The target is an SH3 domain-containing protein from unclassified Candidatus Bathyarchaeota, possibly just one domain of it.

Target sequence: MKRQRYRVVKEHRASFPYAMLASEGDEVTVGREDPEMPGWYWCKDGRGIEMWVPSTHLAIDGKKGKFTQDYNSTELDAAVGETVQRLGESLGWIECLNGQWRYGWIPLPKLEHLD

Starting nanobody (VHH), numbered sequentially: EVQLVESGGGLVQTGDSLRLSCAASGSNISGFTLAWFRQAPGKQRELVARVGIGGRTSYADFAKVRFTISRDTAKQTVYLQMSSLRPEDTAVYYCAVIIRDLKYWGQGTQVTVSS

Modelled complex:
Amino acid sequence: MKRQRYRVVKEHRASFPYAMLASEGDEVTVGREDPEMPGWYWCKDGRGIEMWVPSTHLAIDGKKGKFTQDYNSTELDAAVGETVQRLGESLGWIECLNGQWRYGWIPLPKLEHLD
Amino acid sequence: EVQLVESGGGLVQTGDSLRLSCAASGSNISGFTLAWFRQAPGKQRELVARVGIGGRTSYADFAKVRFTISRDTAKQTVYLQMSSLRPEDTAVYYCAVIIRDLKYWGQGTQVTVSS
């Protein structure tokens, strides 16, 4: 199957110098929801890492969350004109892989779909 | 640029042990599933073992007892410890980074097991 491709139309720089790495079944404490990005929750894992997590990746029960799939919060630094391959999408962000095999999330408004 | 370099292959005798290593450079692979595959002459490439982000492993039936996959995230390295080697284990062994349905391959290292 052919994966969708995008062109970067606005520069993206990662918002955090660290990442949350989680396996399906890992637990987190679920904190505040971002009031401007519904479905994104500020979570804390068992190692003390704090990060935004999309509800598409969690089964949430009150302040407890359990990952329903693997999650890597890494954001992809990307310059205008770069091409990326879509691996997935969650709540306005695209999970991307570029031609140098660098992985990360980019906000959808910074991308233009290629055919 | 991502680069995967396998090492540790060679000619050994039936019953010997051998440890394969795969070093990654150019990207952080700690957030992804790592795997070993093998390809014997005239055969399709087949999974030997994989290890996920949280350290969960799985093995092909032929490898379950005799082979152990492990990873060292600090060194960006994945290993395959092989014991009780048999002539049918003769193959080129490849390490891989698995991202969703995509696989990035190393160059391979030859393992030859004589009777």

All structures and binding outcomes here are computed predictions, with no affinity measurement behind them.

The first variant changes the binder's F to L at position 32, R to L at 100 and L to Q at 102, and it ranks far lower than the starting design. In the parent, F32 in CDR1 rests against target Y103, R100 in CDR3 forms a salt bridge with target E95, and L102 grazes target residues including L87, L97 and W101. The variant cannot be placed reliably on the target. Losing an aromatic ring and a charge pair could both contribute.

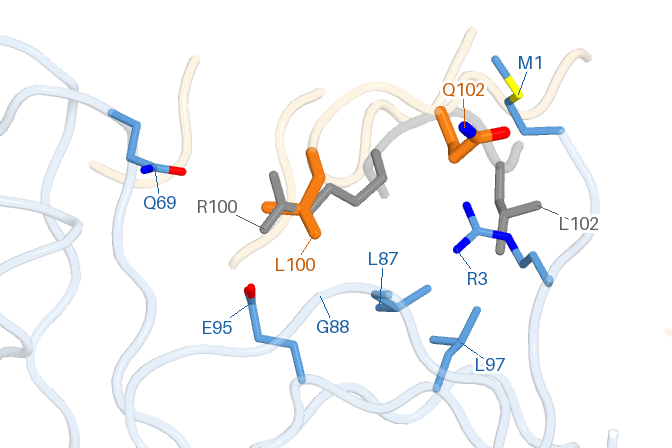
R100L and L102Q near target R3, L87, E95 and L97, with old side chains in gray, new ones in orange and target residues in blue. The close-ups each come from a single predicted structure, whose polar contacts are dashed; a bond that most other predictions lack is treated as absent in the text.

With G to K at position 26, S to Q at 30 and R to I at 100, predicted affinity decreases. The backbone hydrogen bond from binder position 26 to target R102 gives way to a faint contact with target Q100, while Q30 skims target L21 as serine did. Uncharged I100 cannot pair with target E95 and only brushes it and L87.

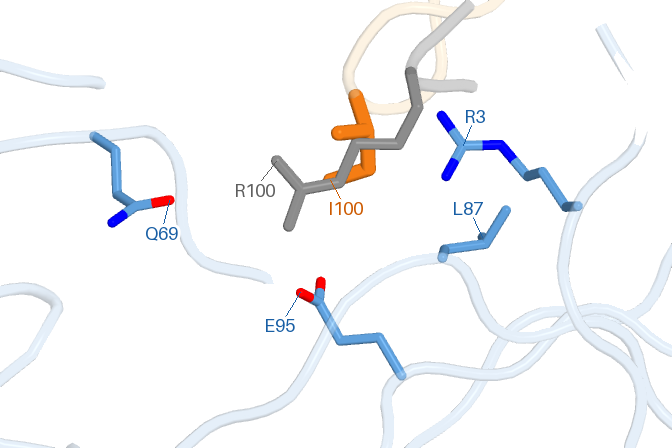
R100I with target R3, Q69, L87 and E95.

Combining G to T at position 31, R to M at 100 and D to Q at 101 gives a variant that is inferior by the score. Binder T31 remains marginal, and two CDR3 salt bridges disappear: R100 to target E95 and D101 to target R3. M100 does lie against target L87 and E95, and the binder's S27 and I99 gain contacts, but these apparently cannot replace the paired charges.

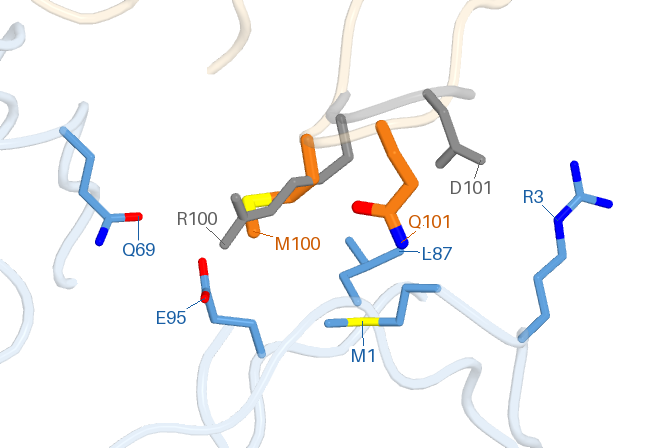
R100M and D101Q near target R3, L87 and E95.

On changing G to A at position 26, I to N at 99 and R to I at 100, the modelled interface deteriorates. The binder sits differently, without the hydrogen bond to target R102 or the salt bridge to E95. Where I99 lay against target W101, polar N99 meets target Y103 and hydrogen-bonds through backbone to N72. Removing both a hydrophobic and a charged anchor may let CDR3 slip.

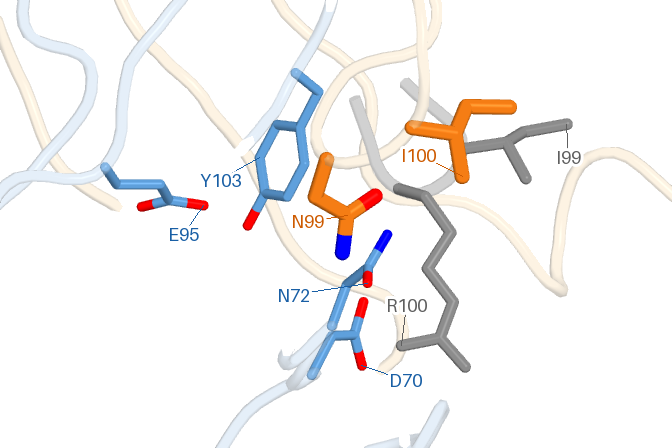
I99N and R100I near target N72, E95 and Y103, with the parent laid onto the variant's pose.

The next variant has S to F at position 27, G to Y at 54 and R to Y at 56, and its predicted affinity decreases sharply. In the parent, S27 lies lightly against target W101 and R102. In CDR2, G54 makes a backbone hydrogen bond to target S23, which R56 also skims. No dependable complex emerges with the three rings, perhaps because CDR2 approaches this loop too closely for such bulk.

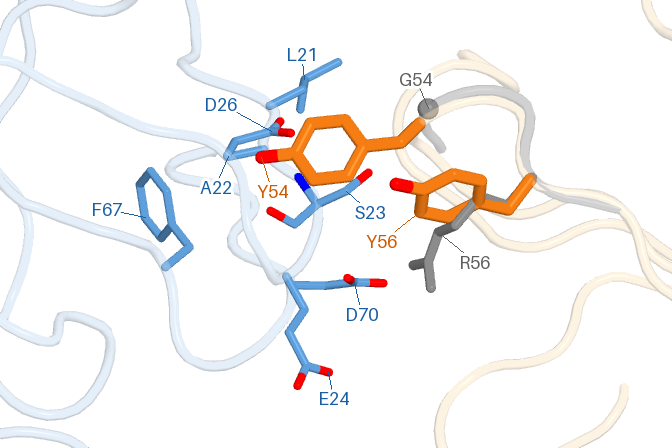
G54Y and R56Y near target S23, E24 and D26, with the variant laid onto the parent's pose.

Alone, L to E at position 102 ranks lower. Binder E102 leaves the target's hydrophobic L87, L97 and W101 and just reaches M1 and R3. The neighbouring binder D101 loses its salt bridge to R3, although S27 and V97 gain packing on target W101. A second acid seems to disturb the existing charge pair rather than strengthen it.

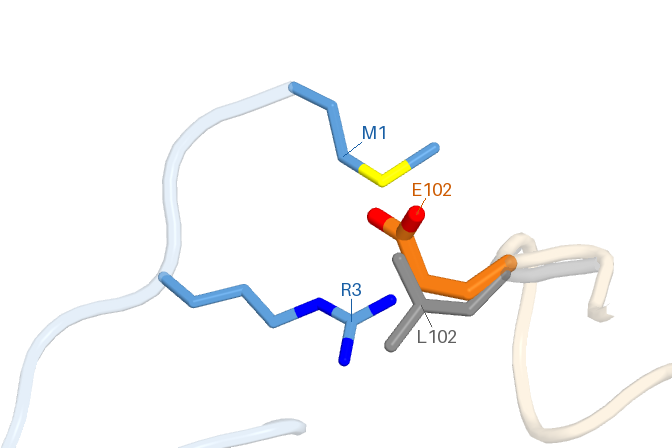
L102E with target M1 and R3, the parent laid onto the variant's pose.

A variant with G to H at position 31, I to R at 99 and R to W at 100 is far inferior by the score. Its placement is too uncertain to read contacts from. Binder G31 had little contact to lose, but the CDR3 mutations put a charge where I99 met target W101 and remove the partner of target E95. Either could be costly.

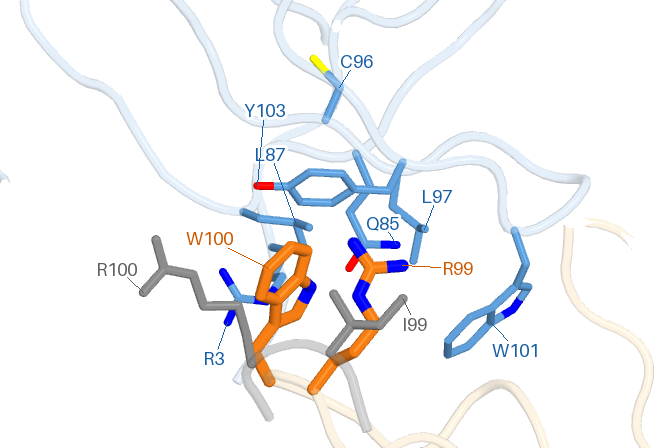
I99R and R100W near target L87, L97 and W101, with the variant laid onto the parent's pose.

With L to P at position 102, the modelled interface deteriorates severely. No trustworthy binding mode remains, even though the leucine only grazed target L87, L97, W101 and their neighbours. Proline restricts the backbone and lacks an amide hydrogen, so it may distort the loop that presents the binder's R100 and D101.

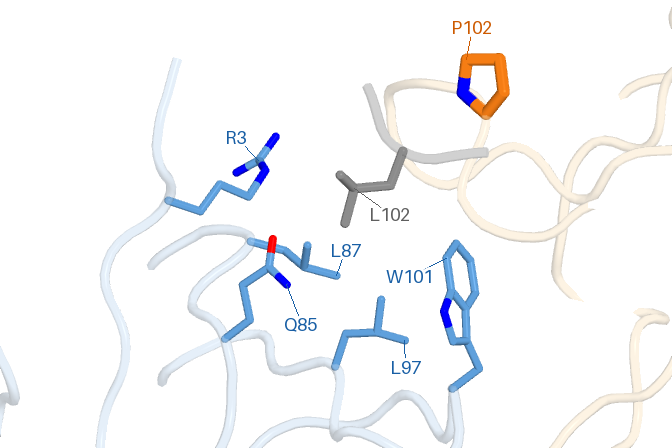
L102P near target R3, L87, L97 and W101, with the variant laid onto the parent's pose.

By itself, G to K at position 26 leaves predicted affinity essentially unchanged. The backbone hydrogen bond to target R102 goes and K26 finds no lasting partner, while binder V97 gains packing on target W101. That bond looks dispensable, which suggests that the earlier decline with K26 involved the accompanying mutations at 30 or 100. The parent stays as it is.

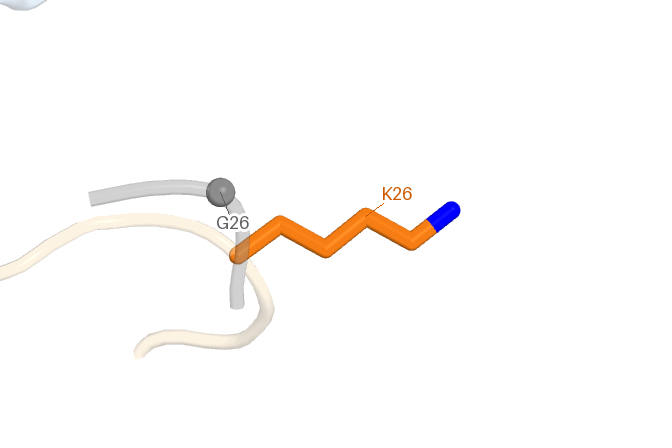
G26K, with no target residue close enough to be drawn.

Mutating K to Y at position 103 makes the variant superior by the score, and it becomes the parent. Both side chains at this CDR3 position make only glancing contact with target W101, so their contacts do not explain the gain.

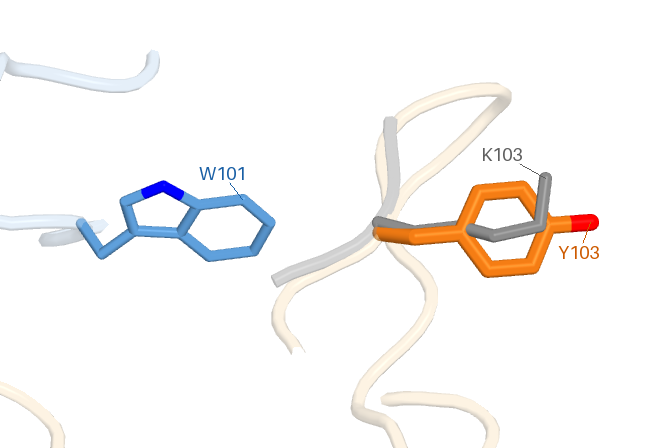
Binder K103Y beside target W101.

With G to S at position 31, I to V at 99 and Y to A at 103, the modelled interface improves greatly. Binder S31 now rests on target Y103, where glycine only brushed L21 and N72. I99 lay against target W101 and Y103, whereas the shorter V99 nestles against L87, L97 and W101. Binder A103 stays peripheral.

Elsewhere in the binder, S27 hydrogen-bonds to the backbone of target W101, F32 gains target L97, and I53 trades target L21 for N72. Smaller CDR3 side chains may let the loops settle more closely on the hydrophobic strand surface, but no mutation can be credited separately. All three carry forward in the new parent.

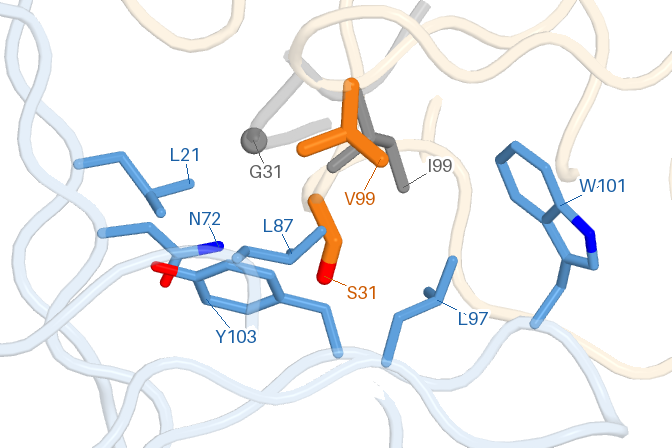
I99V and G31S near target L87, L97, W101 and Y103.

After F to Y at position 32, predicted affinity decreases steeply. Binder F32 sat against target L97, W101 and Y103, but Y32 holds no stable contact and the binder reorients. The added hydroxyl may be hard to accommodate in that largely nonpolar site.

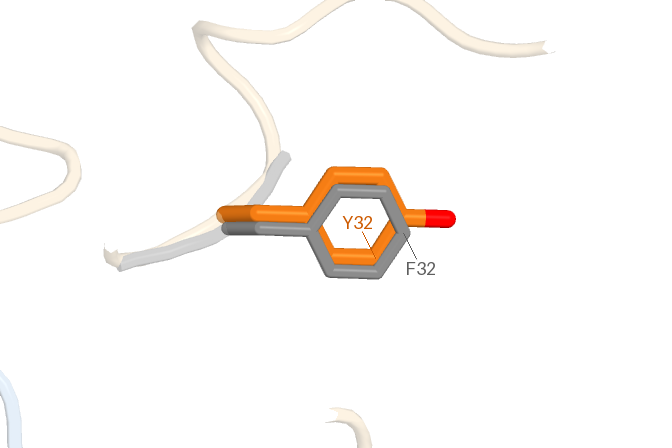
F32Y with the parent laid onto the variant's pose and no target residue close enough to be drawn.

The variant with A to W at position 103 ranks far lower. Alanine scarcely reached target W101, and with tryptophan the binder has no well-defined placement. Crowding is possible, but tyrosine was favorable here in an earlier parent, so any size limit would have to depend on shape or on the surrounding residues.

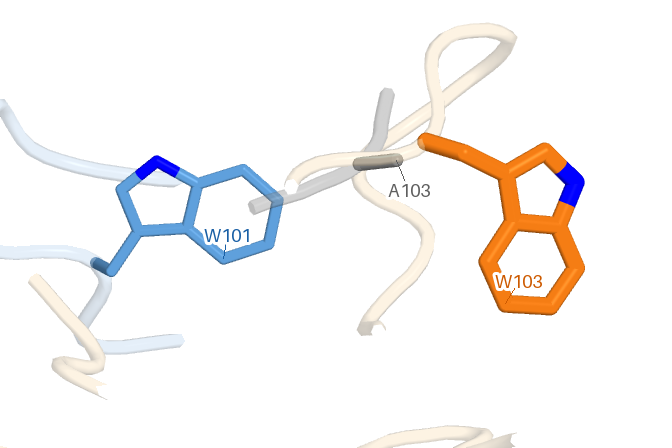
Binder A103W beside target W101, with the variant laid onto the parent's pose.

For A to M at position 103, the modelled interface deteriorates badly. Binder M103 packs against target L97 and W101, making more contact than alanine did, but in a different binding orientation. It may compete for the surface that the binder's F32 and V99 occupied, so added contact at one position need not help the whole.

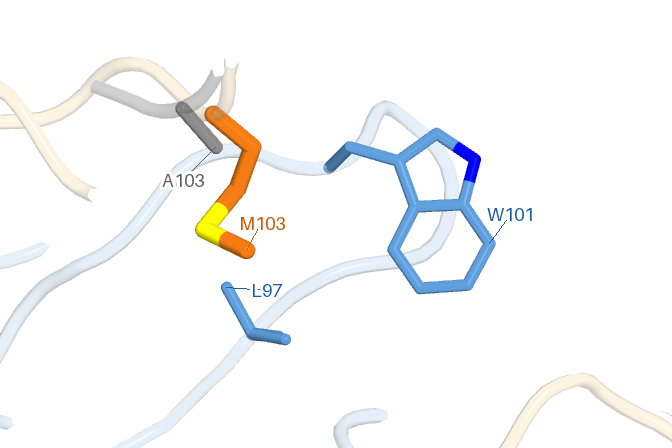
Binder A103M with target L97 and W101, the parent laid onto the variant's pose.

With F to W at position 32, the variant ranks about level with the parent, which is kept. The binder adopts another orientation, and W32 keeps none of phenylalanine's contacts with target L97, W101 and Y103. The tie therefore does not show that tryptophan fits the same site, and the contacts leave unexplained why it fares better than tyrosine.

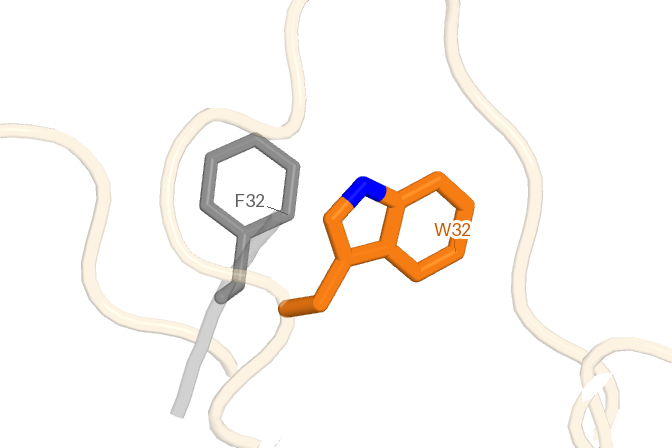
F32W with the parent laid onto the variant's pose and no target residue close enough to be drawn.

Changing I to E at position 53, G to S at 54 and D to E at 101 is far inferior by the score. The parent's I53 lies against target D70 and N72, G54 hydrogen-bonds to target S23, and D101 pairs with target R3. The variant yields no credible complex. Repulsion between E53 and D70 is plausible, as are a tighter squeeze at 54 and altered salt-bridge geometry at 101.

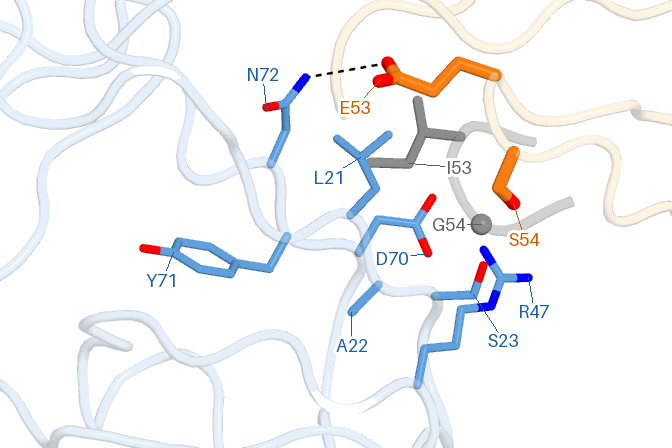
I53E and G54S near target L21, S23, D70 and N72.

The best design overall ranks far higher than the start and has a confidently modelled interface. It carries G to S at position 31, I to V at 99 and K to A at 103, the last by way of tyrosine.

Final sequence: EVQLVESGGGLVQTGDSLRLSCAASGSNISSFTLAWFRQAPGKQRELVARVGIGGRTSYADFAKVRFTISRDTAKQTVYLQMSSLRPEDTAVYYCAVIVRDLAYWGQGTQVTVSS

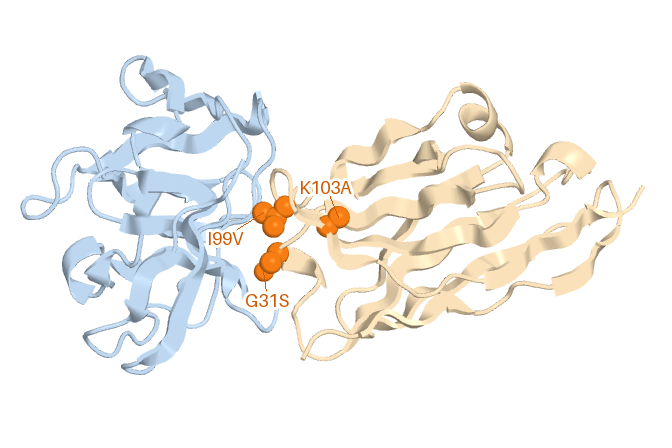
The final complex, with the target in pale blue, the binder in pale orange and side chains that differ from the start as orange spheres.

The predictions favor a binder that covers the target's L87, L97, W101 and Y103 with well-fitted nonpolar side chains. Binder F32 and V99 form the core, with V2, V97, L102 and Y104 also gathered around target W101. Small polar residues suit the CDR1 edge, where S27 bonds to that tryptophan's backbone and S31 meets target Y103.

They also favor keeping binder R100 opposite target E95 and binder D101 opposite target R3. In CDR2, uncharged I53 lies against target D70 and N72, G54 bonds to S23, and R56 hydrogen-bonds to the E24 backbone and forms a salt bridge with D26. Every variant altering these charge pairs or CDR2 residues ranks lower, though each carries several mutations.

Single mutations argue against tyrosine at binder position 32, glutamate or proline at 102, and methionine or tryptophan in place of A103. With less certainty, the predictions also disfavor polar or charged residues at 99, an acid at 53 and bulky rings at 54 and 56.